Substitutions in an antibody Fv against argininosuccinate lyase 2

The target is argininosuccinate lyase 2 (argH2) from Mesorhizobium japonicum, or a portion of it: ATELQRHSIPIPETWLATSIRDVENILAHGTLPVVVKPVSGSGSSGVRLCDSAAAAIAGFNSAKSVLQDQVDLPSPDILIQQYVEGKEYSAEIIAYDGKLHCLGILAKHKGPPPCFVEVGHDFPAPLLEPSLQELASFASGAVSALGLEFGPAHVEFVITESGPVIIEVNPRLAGGMIPVMLSHALGTSILDMVIRLYA

The starting Fv has heavy and light chains, each numbered sequentially, whose residues take the prefixes H: and L: while the target's take none: VH: QITLKESGPTLVKPTQTLTLTCTVSGFSLGSYGMHWIRQPPGKALEWLGVIWSQGSTYYNAAFMSRLTITKDNSKNQVVLTMNNMDPVDTATYYCARKQWLVGYFDYWGQGTLVTVSS VL: DIQMTQSPSSLSASVGDRVTITCKASQDIRNRVAWYQQKPGKAPKLLIYDASRLETGVPDRFSGSGYGTDFTFTISSLQPEDIATYFCQQYNNLPYTFGQGTKLEIK

Here is the predicted structure of the unmutated complex.
Amino acid sequence: ATELQRHSIPIPETWLATSIRDVENILAHGTLPVVVKPVSGSGSSGVRLCDSAAAAIAGFNSAKSVLQDQVDLPSPDILIQQYVEGKEYSAEIIAYDGKLHCLGILAKHKGPPPCFVEVGHDFPAPLLEPSLQELASFASGAVSALGLEFGPAHVEFVITESGPVIIEVNPRLAGGMIPVMLSHALGTSILDMVIRLYA
Amino acid sequence: QITLKESGPTLVKPTQTLTLTCTVSGFSLGSYGMHWIRQPPGKALEWLGVIWSQGSTYYNAAFMSRLTITKDNSKNQVVLTMNNMDPVDTATYYCARKQWLVGYFDYWGQGTLVTVSS
Amino acid sequence: DIQMTQSPSSLSASVGDRVTITCKASQDIRNRVAWYQQKPGKAPKLLIYDASRLETGVPDRFSGSGYGTDFTFTISSLQPEDIATYFCQQYNNLPYTFGQGTKLEIK
Repeated sequence: ATELQRHSIPIPETWLATSIRDVENILAHGTLPVVVKPVSGSGSSGVRLCDSAAAAIAGFNSAKSVLQDQVDLPSPDILIQQYVEGKEYSAEIIAYDGKLHCLGILAKHKGPPPCFVEVGHDFPAPLLEPSLQELASFASGAVSALGLEFGPAHVEFVITESGPVIIEVNPRLAGGMIPVMLSHALGTSILDMVIRLYA
Repeated sequence: QITLKESGPTLVKPTQTLTLTCTVSGFSLGSYGMHWIRQPPGKALEWLGVIWSQGSTYYNAAFMSRLTITKDNSKNQVVLTMNNMDPVDTATYYCARKQWLVGYFDYWGQGTLVTVSS
Repeated sequence: DIQMTQSPSSLSASVGDRVTITCKASQDIRNRVAWYQQKPGKAPKLLIYDASRLETGVPDRFSGSGYGTDFTFTISSLQPEDIATYFCQQYNNLPYTFGQGTKLEIK
């Protein structure tokens, strides 16, 4: 998050909370609604939209429970993030030999609030070719700003009325069915491509 | 407040290289692509190309052999370079920005007229 | 490249007249058409996008229609301040391309 801010790449305000007092202090700034989610996790596990202090405290406890079920749990930190409304997309990028290759842009489908359970993805996103190029350039900029020189990156972002906002940049393959969907649509195995990078 | 302003020479001789600068404010060049569009006097607009937010470019094939678009995000500047100017390249040159996921332009510079003559 | 062919190239009409301008794309571009007004010495002003949607602040005497390859721009009752050149733009594919324009004059 800090490195993205240094490159003037839009991100939502994000805080770490380790206790209910932290949650209360963050909300004292009048930042509702917020998304409460575990620091680590997959899909929408423990992720919750909260429009009140009571909801945010409940979301904190729920997200903390998700983290406590993990085998390798270093710290039970919870992310509290300003809610950003807009259409959500992801980009799958491969960094190699000083180049960034965008494999595709996907539109994300989520279940209703407050939990936002991921219910599906479309590949390619139902956008015109110039818009796909525009999104690929934005997502690649975020990866470049973080200095990821080698391997896969999964970028999540939202397009708002005031422009794009990066939600996450993960130096890994996308979870769920995304690698399978991309392999099927592109006619080649994405996992094989990644394995060859590390060979 | 979003602003775009083109600057550079107003007179260029045939065969010379044109360099125009678009200076922007109110947004980040790391987050938005910048387009160059020109209009010969009394004629249709011609889209020249774009530099996307990461720095990749796409040029209209009619101009790509002599067109280069670069930028410096820290200076808020996008630069158009066009080699081997000819009198037919006389036009008003605009830089432009658009909203995300649309293809129409609602942010334009004032334009700068460049005349190519001996 | 997608060619946008606009007609007529010029048009003379009286205040209060209905004015119609057409634009034809060389291939299917769905509704990816914008219409602009340009007065002398000024940058273009967006009037219509997505073939038929009116930009904020644009008077409702302006309208657009069409899908696929054939598009129409209409001024329902011409006003003196509507003297300008009007043109279409496709944004289905790069390069973006523009119609040749229709110069509108008052009789």

All structures and effects described here are computed predictions, not measurements, and real binding may differ.

Problem. Is it true that W to N at position H:52 would leave binding to the target unaffected?

Solution. No, predicted binding drops sharply. In the starting design, H:W52 in CDR-H2 lies against the target's helical residues Q133, E134 and S137 and hydrogen bonds to Q133. With asparagine, the Fv cannot be placed reliably on the target, so there are no new contacts to interpret. A small amide probably cannot replace a broad ring that both covers the helix and donates a hydrogen bond. The starting sequence remains the working design.

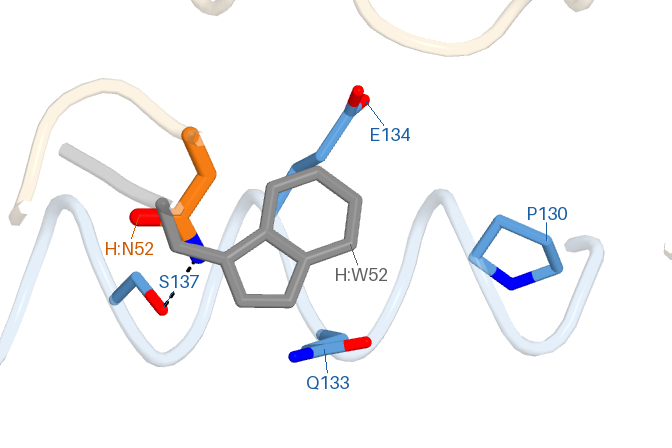
W to N at position H:52, with the old side chain gray, the new one orange, and target P130, Q133, E134 and S137 blue. Dashes in these pictures mark polar contacts in a single prediction; the text follows the consensus of the predictions, so the two can differ.

Problem. Is it true, as my colleague thinks, that the variant with R to M at position L:30 binds more poorly than the working design?

Solution. No, predicted binding is comparable. L:R30 in CDR-L1 only grazes target L128, and methionine makes no lasting contact. Across the interface, the heavy chain gains packing against target F138, S162 and G163, while losing contact with S140 and backbone hydrogen bonds to S137. Position L:30 seems too peripheral to matter much, and we keep arginine.

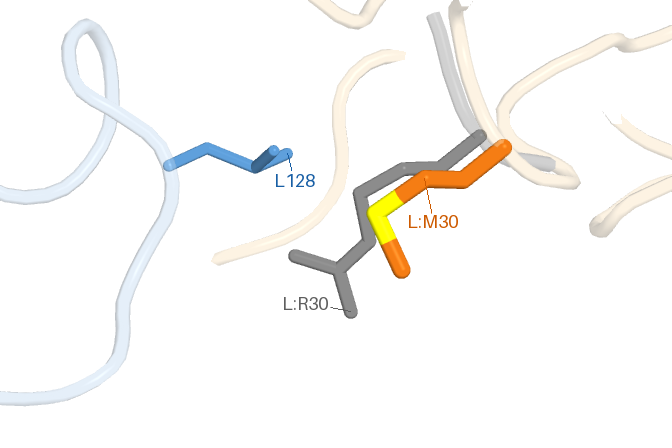
R to M at position L:30, with target L128.

Problem. What would you expect N to Y at position L:92 to do to the strength of binding, if anything?

Solution. It is predicted to strengthen it. L:N92 in CDR-L3 merely brushes target L128 and P130, whereas tyrosine settles against L128. This leucine sits in a target loop, and an aromatic ring plausibly covers its nonpolar surface better than a short, polar amide can. L:Y92 joins the working design.

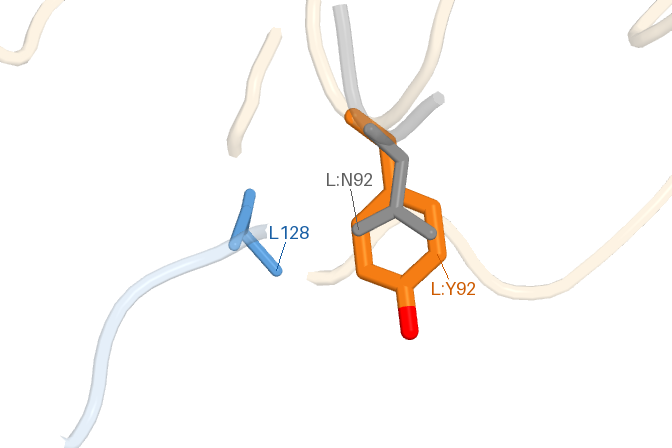
N to Y at position L:92, with target L128.

Problem. What would you expect if R to W at position L:32 were applied to the working design?

Solution. Expect weaker binding, according to the prediction. Both arginine and tryptophan at this CDR-L1 position rest against target L128. The variant even adds a hydrogen bond from H:Y32 to the backbone of target G163, and packing of H:L101 against target L127. The contacts do not explain the decline, though the bulky indole may fit awkwardly. We set this variant aside.

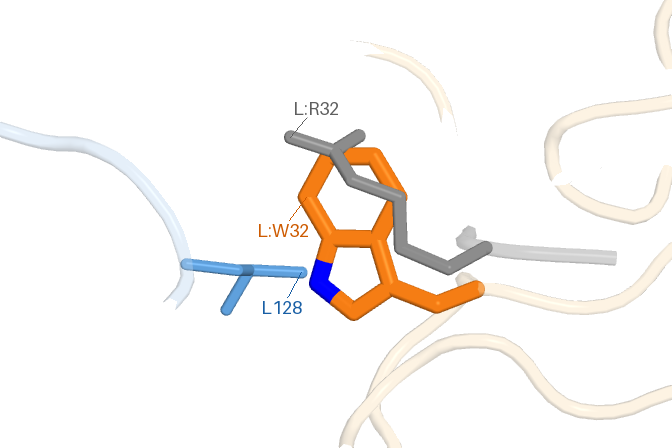
R to W at position L:32, with target L128.

Problem. Should R to I at position L:30 go into the affinity-maturation round?

Solution. It is optional, since modelled binding seems unaffected. Like methionine, isoleucine gives up arginine's glancing contact with target L128 and finds no stable replacement. A hydrophobic side chain presumably offers little unless it reaches a surface it can cover. The working design keeps L:R30.

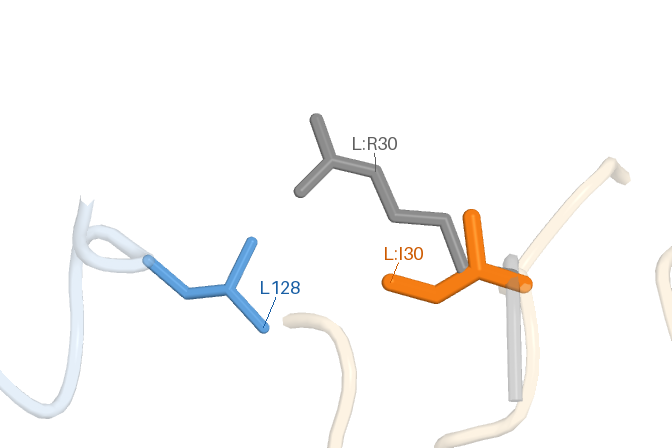
R to I at position L:30, with target L128.

Problem. Is it true that R to Y at position L:32 would leave binding unaffected?

Solution. No, predicted binding rises. Tyrosine lies against target L128, as arginine does. In the other chain, H:Y32 gains packing against target S162 and a hydrogen bond to the backbone of G163, although that bond also appears in the tryptophan variant and is unlikely to explain the gain alone. Perhaps tyrosine suits the leucine better than charged arginine does, without the bulk of tryptophan. We carry L:Y32 forward alongside L:Y92.

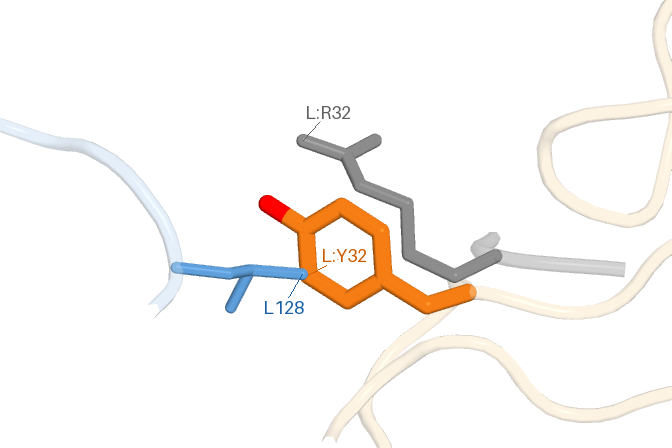
R to Y at position L:32, with target L128.

Problem. My colleague thinks that the variant with Q to N at position H:54 binds more poorly than the working design. Would you agree?

Solution. No, computed binding is about the same. H:Q54 in CDR-H2 leans on target S137, F138 and G141. The shorter asparagine concentrates on S137, packing against it and hydrogen bonding through both backbone and side chain. H:S53 also bonds to S137, and H:S31 meets target P164. In exchange, H:S56 loses its bond to S137, H:Y58 leaves target Q133, and H:Y32 stops packing against target S162. The gains and losses appear to cancel, so we do not adopt it.

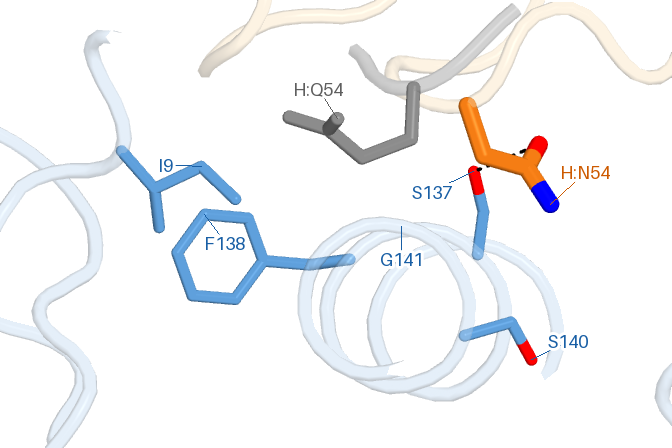
Q to N at position H:54, with target S137, F138, S140 and G141.

Problem. What, if anything, would you expect Q to H at position H:54 to do to binding?

Solution. Probably nothing, the prediction suggests. Histidine still lies against target S137 and G141, trades F138 for S140, and bonds to S137 through its backbone. H:S53 gains hydrogen bonds to the helix and H:S31 reaches target P164, but H:Y32, H:S56 and H:Y58 lose the same contacts as with asparagine. This looks like another even exchange, and the working design is unchanged.

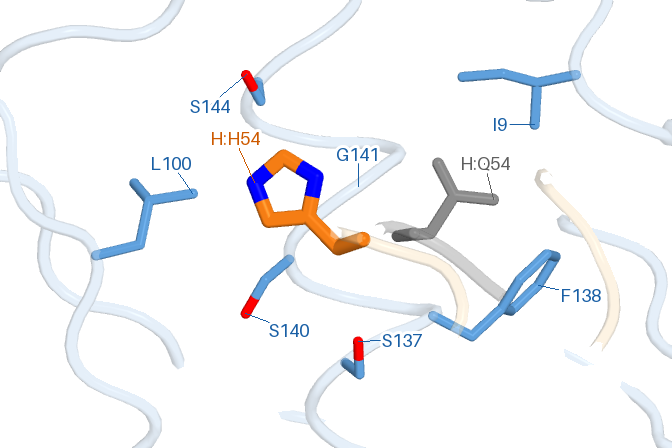
Q to H at position H:54, with target S137, F138, S140 and G141.

Problem. What would you expect if W to V at position H:100 were tested against the target?

Solution. Expect far weaker binding in the prediction. H:W100 in CDR-H3 spans target E134, L135 and F138 on the helix and I159 and P164 on the strands. The valine variant has no dependable modelled placement. Valine is hydrophobic too, but it is probably much too small to bridge this largely nonpolar patch. Tryptophan stays.

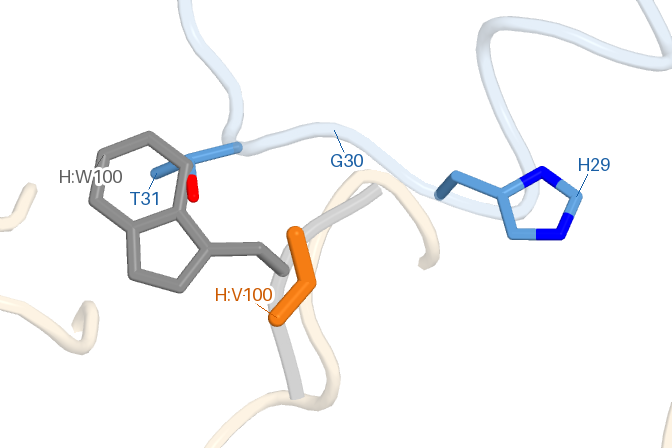
W to V at position H:100, with the old binder laid onto the new pose and target H29, G30 and T31 drawn.

Problem. Should Q to G at position H:54 go into the affinity-maturation round?

Solution. Yes, it seems to boost predicted binding. Glycine gives up glutamine's packing against target S137, F138 and G141 and makes a backbone hydrogen bond to S137. H:S31 gains contact with target P164, while H:Y32 stops packing against target S162. Asparagine and histidine show that bond and these neighbouring shifts too, but glycine also preserves the contacts of H:S56 and H:Y58. Having no side chain may let the loop approach the helix without disturbing those neighbours. H:G54 enters the working design.

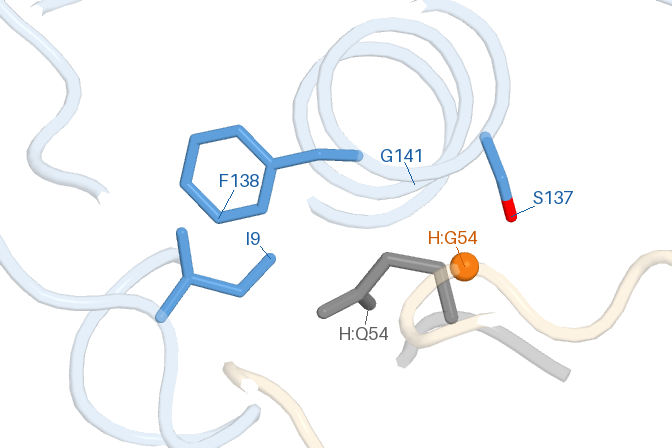
Q to G at position H:54, with target I9, S137, F138 and G141.

Problem. Is it true that Y to D at position H:32 would make no difference to binding?

Solution. No, binding is predicted to drop. H:Y32 in CDR-H1 hydrogen bonds to the backbone of target S162 and G163 and rests on G163, whereas aspartate holds no steady contact. The bond from H:W52 to target Q133 also goes, as does packing by H:S31 and L:Y96, and new contacts with target S8, L127 and S137 do not appear to compensate. Aspartate is probably too short to reach the loop that tyrosine holds. We retain H:Y32.

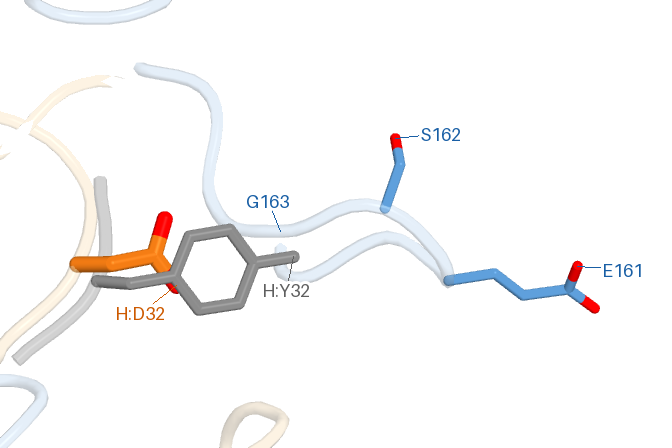
Y to D at position H:32, with target E161, S162 and G163.

Problem. Is it true, as my colleague suspects, that the variant with Y to N at position H:58 binds more poorly than the working design?

Solution. No, the two are predicted to bind comparably. H:Y58 in CDR-H2 sits against target Q133, which asparagine scarcely reaches, and H:W52 loses its hydrogen bond to that same residue. These contacts seem dispensable here, which suggests that H:W52 matters more for its packing than for its hydrogen bond. With nothing gained, tyrosine stays.

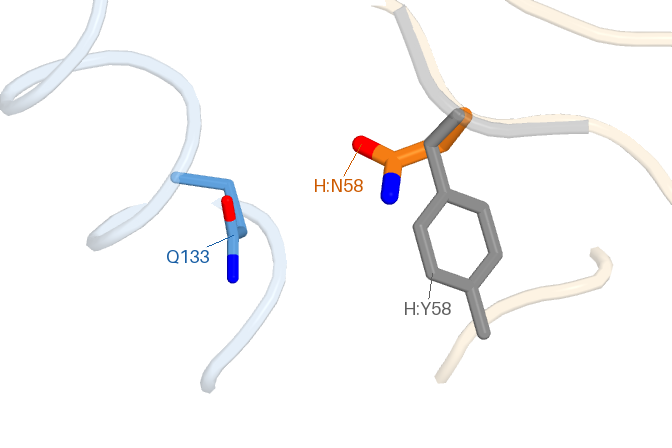
Y to N at position H:58, with target Q133.

Problem. What would you expect Q to Y at position H:99 to do to the strength of binding, if anything?

Solution. It is predicted to weaken it greatly. H:Q99 in CDR-H3 only skims target E134 and E161, yet the tyrosine variant yields no trustworthy bound arrangement. Such light contacts do not explain so large a loss. A bulky ring may disturb the loop that presents H:K98, H:W100 and H:L101 to the target. We keep glutamine.

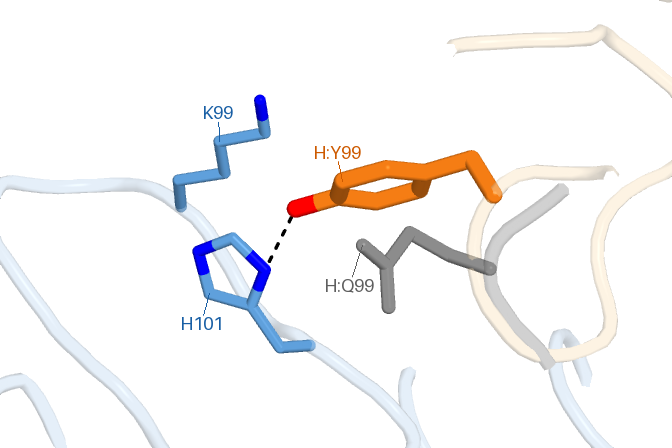
Q to Y at position H:99, with the old binder laid onto the new pose and target K99 and H101 drawn.

Problem. What would you expect if G to H at position H:30 were applied to the working design?

Solution. Expect roughly unchanged binding, as modelled. H:G30 in CDR-H1 lightly touches target S8 and F138. Histidine packs against target S8 and bonds to the backbone of target H7, but H:Y32 loses its bond to the backbone of target G163. The new contacts may simply offset that loss, so the substitution is not carried forward.

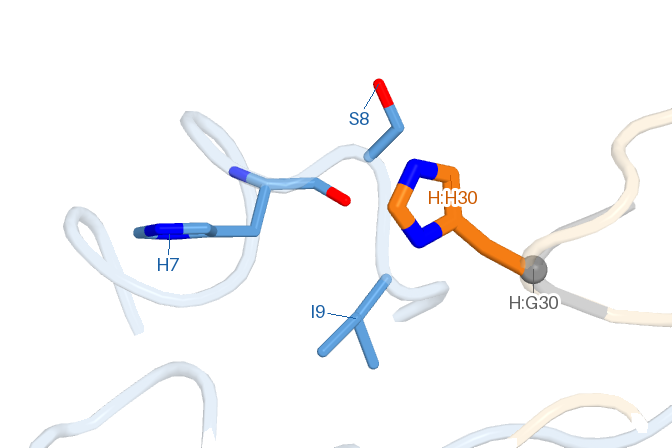
G to H at position H:30, with target H7, S8 and I9.

The best design of the series combines N to Y at position L:92, R to Y at position L:32 and Q to G at position H:54. It ranks far above the start in predicted binding, with moderate confidence in its modelled interface.

Its sequence is: VH: QITLKESGPTLVKPTQTLTLTCTVSGFSLGSYGMHWIRQPPGKALEWLGVIWSGGSTYYNAAFMSRLTITKDNSKNQVVLTMNNMDPVDTATYYCARKQWLVGYFDYWGQGTLVTVSS VL: DIQMTQSPSSLSASVGDRVTITCKASQDIRNYVAWYQQKPGKAPKLLIYDASRLETGVPDRFSGSGYGTDFTFTISSLQPEDIATYFCQQYYNLPYTFGQGTKLEIK

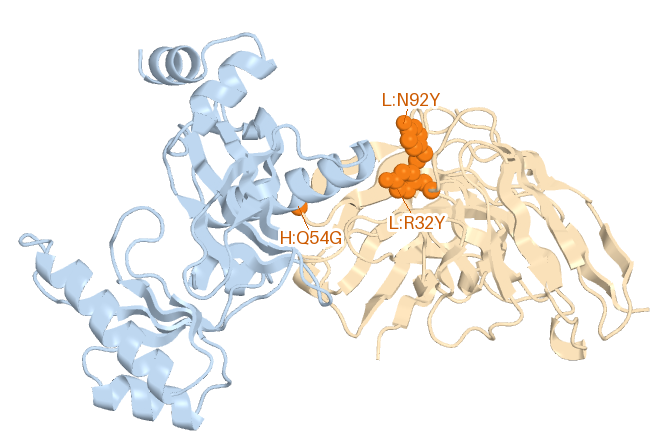
The final complex, with the target pale blue, the binder pale orange, and side chains that differ from the start as orange spheres.

What, then, does this target want from a binder? The predictions favor large aromatic side chains at the centre, with H:W52 along the target helix and H:W100 bridging helix and strands. Beside them, H:K98 forms a salt bridge with target E134, and H:L101 nestles against target Y89, L135 and I159, though no variant tests either position. They also favor tyrosine at H:32 to reach the backbone of target S162 and G163, glycine at H:54 beside target S137, and tyrosines at L:32 and L:92 to cover target L128, while L:L94 and L:Y96 rest on target P130.

The predictions argue against shrinking either central tryptophan, placing aspartate at H:32 or tryptophan at L:32, and introducing tyrosine at H:99, however little the glutamine there touches the target. Positions L:30, H:30 and H:58 tolerate the substitutions tried, but show no expected gain from them.